# Reading a nanobody interface with YacC, edit by edit

The target is YacC from Morganellaceae.

Target sequence: MRKITLFIYVLALFGFTHPAKALSESQAEDLADLTAIYIYLKHDCGYDKIQNTQIQRAIVYFAQRQKWDLSNYDNQLMLKLNQLGYDDLKGINLPNEFKCRSLARNFLSLLTYVK

Starting nanobody, numbered sequentially rather than by an antibody scheme: EVQLVESGGGLVQPGGSLRLSCAASGFTFSDYLMSWVRQAPGKGLEWVADIDGEDDSTYYVDSVKGRFTISRDNAKKSLYLQMNSLRAEDTAVYYCARWNLNEGMSIFLFHRGQGTLVTVSS

Predicted starting complex, target first:
Amino acid sequence: MRKITLFIYVLALFGFTHPAKALSESQAEDLADLTAIYIYLKHDCGYDKIQNTQIQRAIVYFAQRQKWDLSNYDNQLMLKLNQLGYDDLKGINLPNEFKCRSLARNFLSLLTYVK
Amino acid sequence: EVQLVESGGGLVQPGGSLRLSCAASGFTFSDYLMSWVRQAPGKGLEWVADIDGEDDSTYYVDSVKGRFTISRDNAKKSLYLQMNSLRAEDTAVYYCARWNLNEGMSIFLFHRGQGTLVTVSS
């Protein structure tokens, strides 16, 4: 190993060790699933008093509490993931009333943090 | 075409004030949740404040509550951020952002402008 090569490598590491954080694929899927849950609650479960603004605020609040970085948020990707999450909820082979009670019990409280 | 143009950034001392403005065009401004989002050097985006178009209700992150005031003028299609008691940690590029107001799966699509730089330094 030449000392010059190691020195250049260390400088490159400092240059590469400070990338901007961004959503992982798993984090993007979790945000999409949370989005789909609120859409399902609003449109399929009769919670029509949930405002779209509340959903938007709740998702941002959740992501920021988790310290997830939304700088790479891609509108086209998230649209597809939201649709997939919603289709998954629709396809669960359970009575809708049971799905709605379970989702409401576990997820409506997040909306109280953002009004 | 959606356009958001921020202005009002600059250099200010700690404890000072600035007022940011955002001129919006290409959409029905009053229908949309509008936000101020900031990015400090080398950091991720942080949603700072938002204001609803229907009822003018507001939301702030804890770090700016009591110091920042978001407002809008729907007739002028303008969004504002009054920033008081500025601190060094408020140094960032500030972006005006619009969330999509739509039904179904597009609810979290958003647009932002070019940004305006706020530097809080002695």

All structures and binding changes here are computed predictions, and none has been checked by measurement.

## 1. S106V + L109T

Problem: What would you expect S106V + L109T, in the binder's CDR3 loop, to do to binding?

Solution: Strengthen it greatly, by prediction. S106 only grazes target L79, whereas V106 nestles against target I39, N82, Q83 and Y86, taking over the I39 and Y86 contacts from binder M105. Binder L101 gains contacts with target I55 and Q56, and position 109 stays against target N75. Valine plausibly suits its partly hydrophobic patch, though this mutant cannot separate the edits. Both enter the parent sequence, the best design so far.

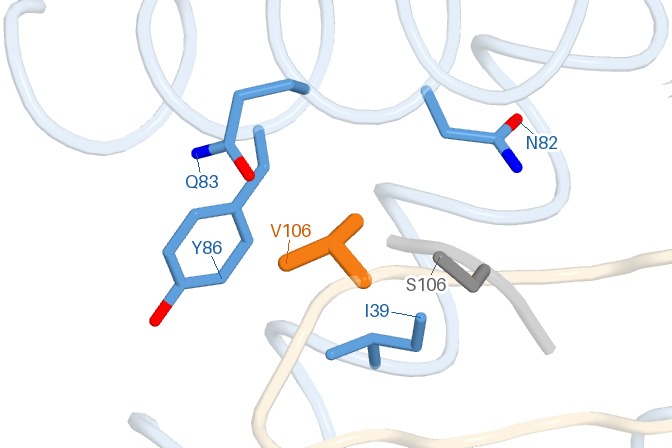
S106V near target I39, N82, Q83 and Y86, with the old binder laid onto the new pose (old side chain gray, new orange, target residues blue). In every panel, a dashed line is a polar contact in that particular model; some don't hold up in repeat predictions, and the text doesn't count them.

## 2. S57R + Y59K

Problem: Following S57R + Y59K in CDR2, how does the binder compare with the parent sequence?

Solution: It is predicted to bind comparably. Binder position 57 keeps its backbone hydrogen bond to target R57 but loses the side-chain one. K59 still lies along that target arginine, and trades tyrosine's contact with target V114 for a hydrogen bond to the backbone of target K115. Gains and losses may cancel. Neither edit is kept.

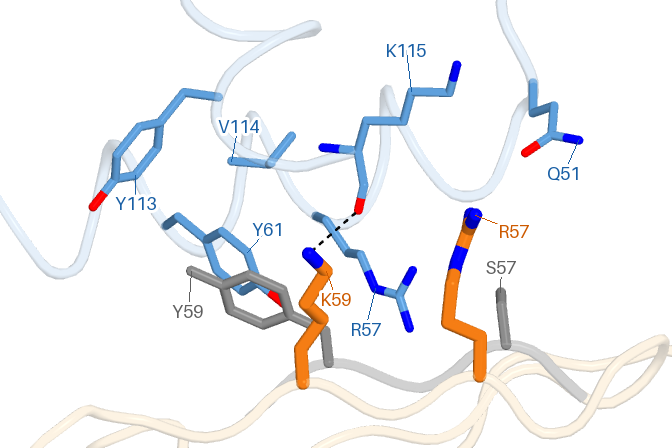
S57R + Y59K near target R57, V114 and K115.

## 3. Y59T + L101Q

Problem: Is binding better after Y59T + L101Q, or not?

Solution: Not better: it is predicted to be far worse. In CDR3, L101 rests against target N52, I55 and Q56 and makes a backbone hydrogen bond to Q56, while the polar glutamine finds no lasting contact. The short T59 loses target V114 and scarcely reaches target R57. Either loss of packing could be responsible, and the parent sequence stands.

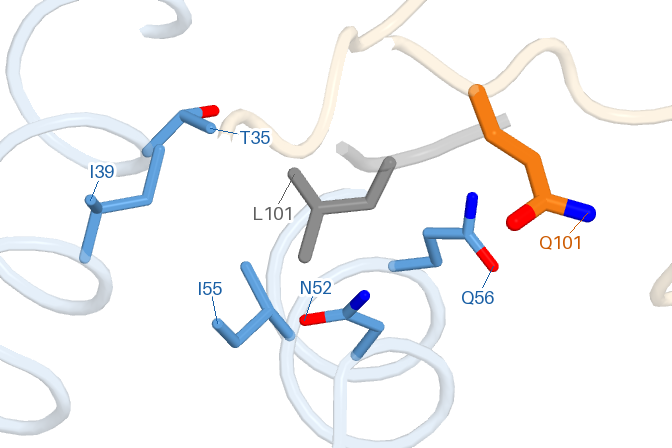
L101Q near target I39, N52, I55 and Q56.

## 4. I107K

Problem: Is the CDR3 mutant I107K a poorer binder than the parent sequence?

Solution: No, it is modelled as a better one. Lysine leans on target L79 as isoleucine did, and neighboring binder V106 gains a backbone hydrogen bond to target N82. Lysine's hydrocarbon stem may preserve the packing while its charged tip faces water. Binder L33 and Y59 lose contact with target Q56 and R57, respectively. I107K joins the parent sequence.

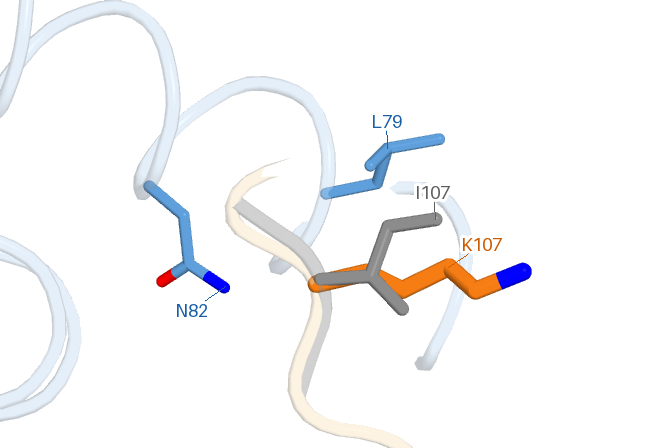
I107K near target L79 and N82.

## 5. E103L + K107R

Problem: Which direction does binding move with E103L + K107R, both in CDR3?

Solution: Downward, in the prediction. E103 touches target I39, K42 and H43 and forms a salt bridge with K42. Leucine retains the first two contacts but has no charge to pair. R107 stays on target L79, while binder V106 loses its hydrogen bond to target N82. The salt bridge is a likely cost, though either edit could contribute. Both are dropped.

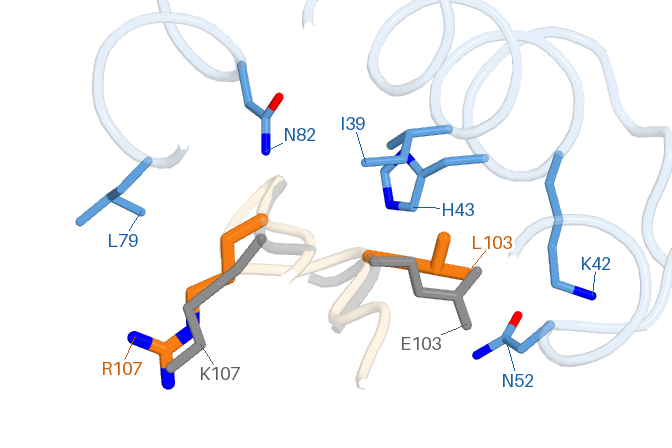
E103L + K107R near target I39, K42, L79 and N82.

## 6. F108L

Problem: What, if anything, should F108L in CDR3 do to binding strength?

Solution: Probably nothing, as predicted binding is about the same. Leucine keeps the contact with target I59 and the backbone hydrogen bond to target Y73, and touches target T35 in place of Q56. The aromatic ring appears dispensable. The parent sequence retains F108.

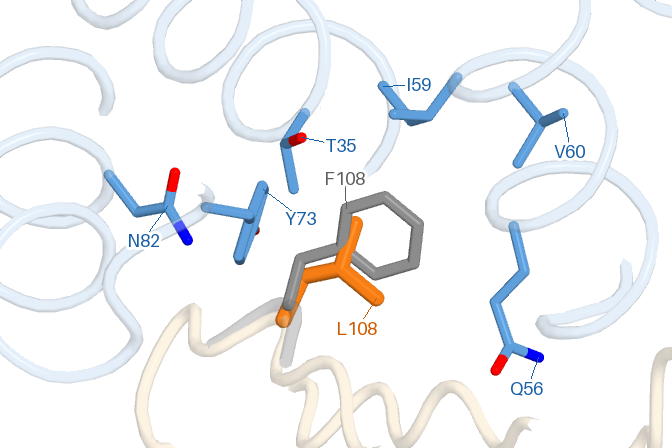
F108L near target T35, Q56, I59 and Y73.

## 7. N100V + F108Y

Problem: Following N100V + F108Y in CDR3, how does binding compare with that of the parent sequence?

Solution: It is predicted to be far worse. In the parent sequence, N100 brushes target Q56, and F108 sits against target Q56 and I59. The mutant cannot be placed reliably on the target, so its contacts offer no explanation. Neither edit is carried forward.

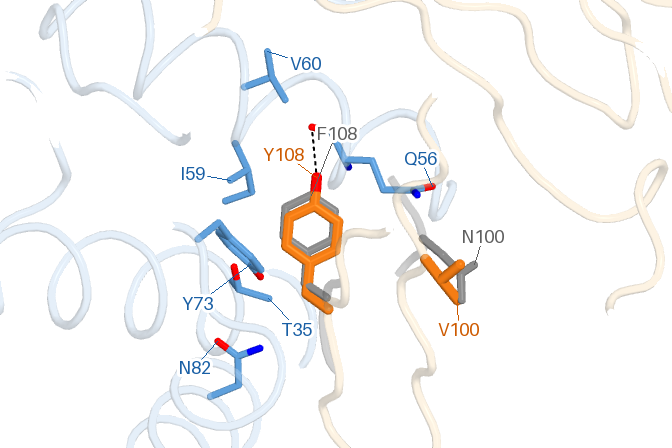
N100V + F108Y, shown with target Q56, I59 and Y73.

## 8. E103Y

Problem: Does E103Y improve binding, or not?

Solution: No, computed binding is much worse. Tyrosine still touches target I39 and K42 and even adds a hydrogen bond to target N52, but the K42 salt bridge and the target H43 contact are gone. This single edit suggests that the charge pair is worth more than the new contacts. E103 stays.

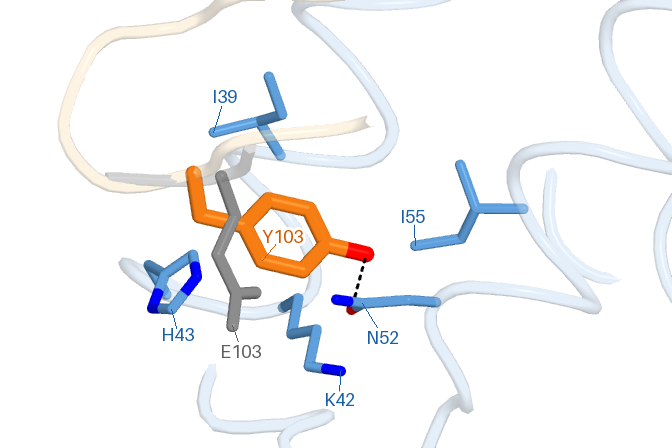
E103Y near target I39, K42, H43 and N52.

## 9. L101Y + F110L

Problem: Is the CDR3 mutant L101Y + F110L a poorer binder than the parent sequence?

Solution: Yes, far poorer by prediction. L101 fits among target I39, N52, I55 and Q56, while F110 lies against target Y73 and makes a backbone hydrogen bond to target N75. Tyrosine might crowd the first site, or leucine underfill the second, but there is no trustworthy model of the complex to check. Both edits are discarded.

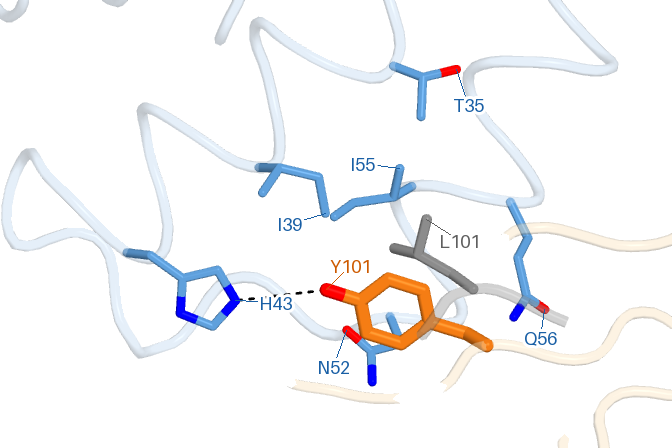
L101Y, shown with target I39, N52, I55 and Q56.

## 10. L33V + W99F

Problem: Which way does binding move with L33V + W99F, in CDR1 and CDR3?

Solution: Predicted binding moves down. V33 holds on to target T53 but no longer reaches target R57. Where W99 spans target V60, L70 and Y73, phenylalanine meets only V60. Both side chains shrink, so thinner packing is a reasonable explanation. The parent sequence is unchanged.

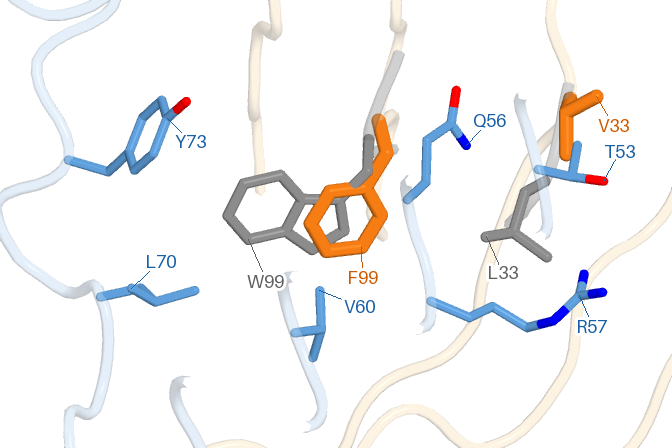
L33V + W99F near target T53, R57, V60, L70 and Y73.

## 11. T109L

Problem: What would you expect from T109L, which restores the starting residue?

Solution: Weaker binding, according to the prediction. Both residues rest on target N75, so the contacts do not explain the difference. The result does suggest that threonine contributes to the gain in mutant 1. T109 remains.

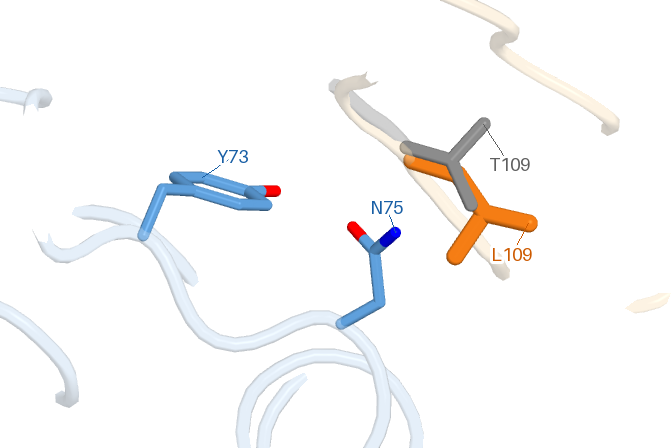
T109L near target Y73 and N75.

## 12. Y59F + F108V

Problem: After Y59F + F108V, how does the binder compare with the parent sequence?

Solution: It is predicted to bind better. Lacking the hydroxyl, F59 loses a hydrogen bond to the backbone of target Y113, but keeps target V114 and picks up target R57. V108 gives up packing against target Q56 and I59 while retaining its backbone hydrogen bond to target Y73. Binder W99 gains a backbone hydrogen bond to target Q56, perhaps because valine leaves it more room. Neither edit is tested alone, and both enter the parent sequence.

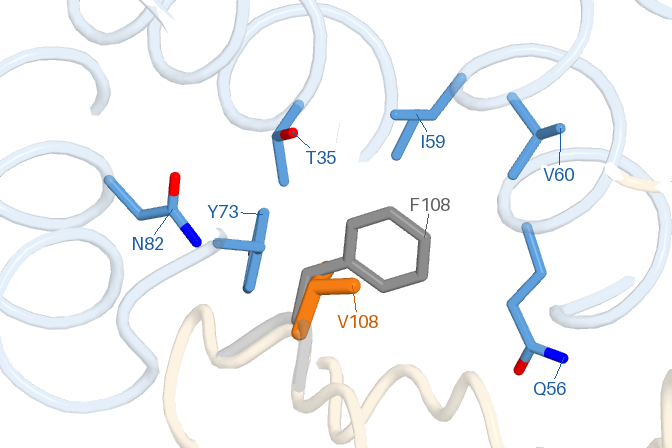
F108V near target Q56, I59 and Y73.

## 13. L33Y

Problem: Is binding better after L33Y, or not?

Solution: No, it is modelled as far worse. Leucine touches only target Q56, and tyrosine adds target T53 and R57, yet binder W99 loses its backbone hydrogen bond to Q56. The bulky ring may disturb the fit of CDR3, so touching more of the target need not help. L33 is retained.

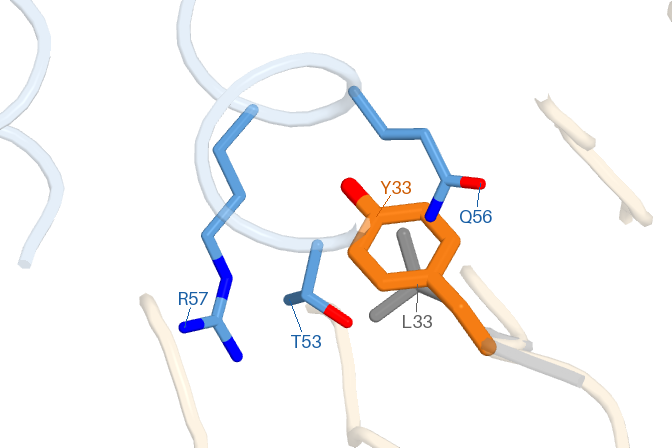
L33Y near target T53, Q56 and R57.

## 14. E103K

Problem: Is the E103K mutant a poorer binder than the parent sequence?

Solution: Yes, it is expected to be much poorer. Glutamate pairs with target K42, whereas lysine makes no stable contact with the target, probably because the two positive charges repel. Binder framework residue R112 also loses its hydrogen bond to the backbone of target S71. The edit is dropped.

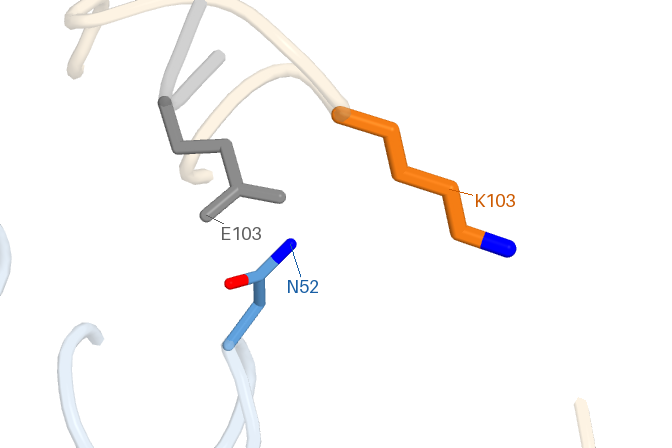
E103K with target N52, the old binder laid onto the new pose.

## 15. D52S + F110N

Problem: In which direction does D52S + F110N, in CDR2 and CDR3, move binding?

Solution: Sharply downward, by prediction. D52 touches and hydrogen-bonds to target T53, and F110 lies against target Y73. A small, polar asparagine would be an unlikely substitute for that ring, but the mutant's placement is too uncertain to assign a cause. The parent sequence stands.

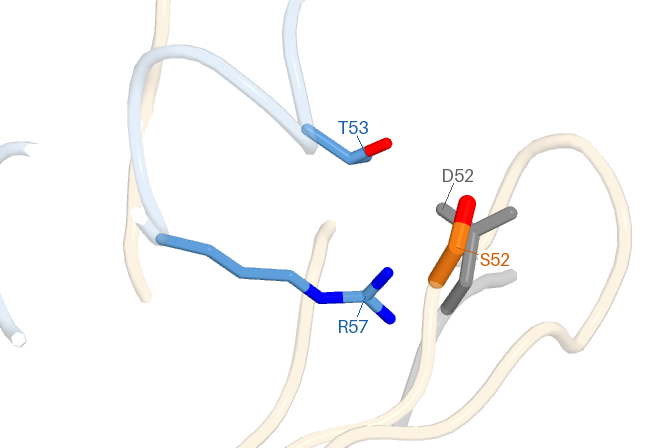
D52S, shown with target T53 and R57.

## 16. E103Y

Problem: What would you expect E103Y to do now that the parent sequence carries F59 and V108?

Solution: Weaken predicted binding greatly. The salt bridge to target K42 disappears, and this time tyrosine only skims target I39 and N52. The same outcome in two backgrounds strengthens the case for a negative charge here. E103 stays.

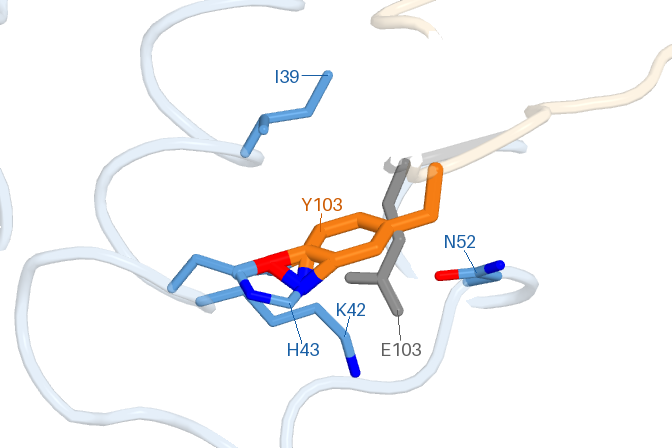
E103Y near target I39, K42, H43 and N52.

## 17. F59Y + W99Y

Problem: Does F59Y + W99Y make binding better, or not?

Solution: No, the prediction is far worse. Y99 keeps target Q56, V60 and Y73, but loses target I59 and the hydrogen bond from tryptophan's side chain to the Q56 backbone. Binder Y59 touches target R57 but not V114. Tryptophan's broad ring and NH donor may be hard to replace, although the two edits are not separated. Neither is kept.

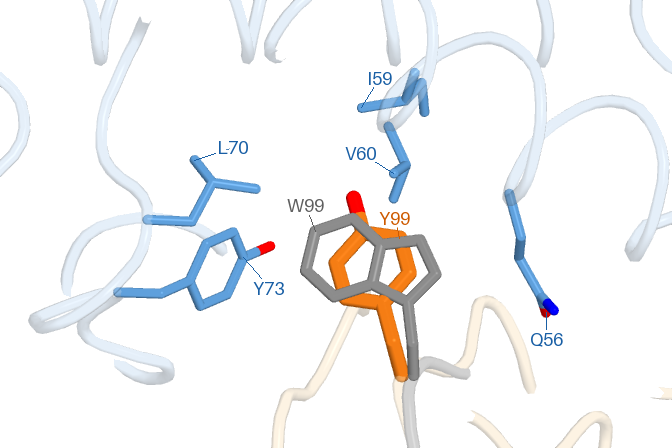
W99Y near target Q56, I59, V60 and Y73.

## 18. W99L + V106G

Problem: Is W99L + V106G a poorer binder than the parent sequence?

Solution: Yes, a far poorer one in the model. L99 retains only target Q56, losing target I59, V60 and Y73. G106 hardly meets target T35, I39 and N82, and lacks valine's contact with target Y86 and backbone hydrogen bond to N82. Both edits probably leave hydrophobic surface uncovered, and both are discarded.

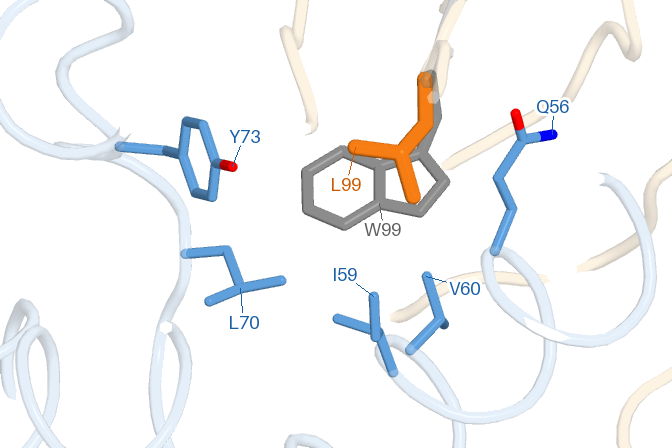
W99L near target Q56, I59, V60 and Y73.

## 19. F59G

Problem: Which way does binding go with F59G?

Solution: Steeply down, as computed. Phenylalanine lies across target R57 and V114, while glycine makes only glancing contact with that arginine. Binder W99 also loses its hydrogen bonds to target Q56, and binder W47 parts from target L70, suggesting that a large residue here supports the wider interface. F59 remains.

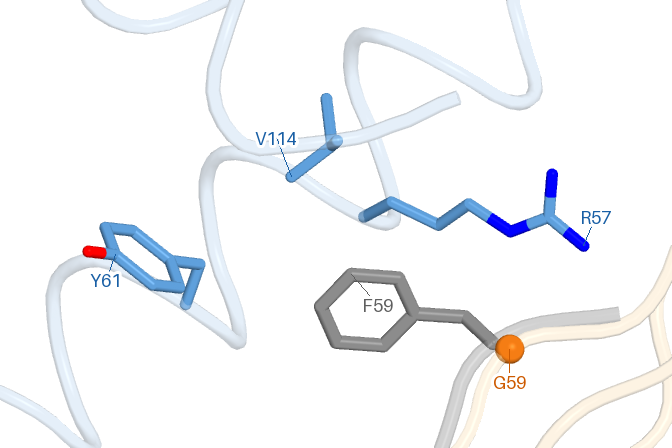
F59G near target R57, Y61 and V114.

## What YacC wants from a binder

The best design is mutant 12, which carries Y59F + S106V + I107K + F108V + L109T and is predicted to bind far better than the start.

Final sequence: EVQLVESGGGLVQPGGSLRLSCAASGFTFSDYLMSWVRQAPGKGLEWVADIDGEDDSTFYVDSVKGRFTISRDNAKKSLYLQMNSLRAEDTAVYYCARWNLNEGMVKVTFHRGQGTLVTVSS

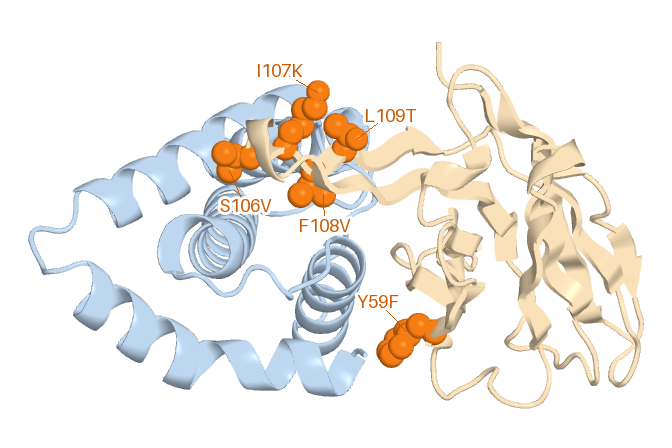
The final complex, with the target pale blue, the binder pale orange and side chains that differ from the start as orange spheres.

The predictions favor an interface carried largely by CDR3. The clearest preference is for glutamate at binder position 103, paired with target K42. Paired edits also point, less directly, to tryptophan at 99 against target Q56, I59, V60 and Y73, leucine at 101 beside target I55, and valine at 106 against target I39, N82 and Y86. Lysine is favored over isoleucine at 107, and threonine over leucine at 109. Position 108 bonds to target Y73 through its backbone and accepts a smaller aliphatic side chain. Binder F110 and D52 are sensible to keep, though neither is tested alone.

Outside CDR3, the models favor a large side chain at binder position 59, with phenylalanine in the best design, and a medium-sized leucine at 33. Binder D50 forms a salt bridge with target R57, and framework L45 and W47 make backbone hydrogen bonds to target D69 and Q64, but no mutant probes these positions.

The predictions argue against removing or reversing the charge at binder position 103, placing a bulky ring at 33 or stripping 59 to glycine. Every mutant that shrinks W99 or replaces L101 is also predicted to bind worse, so both are best left in place.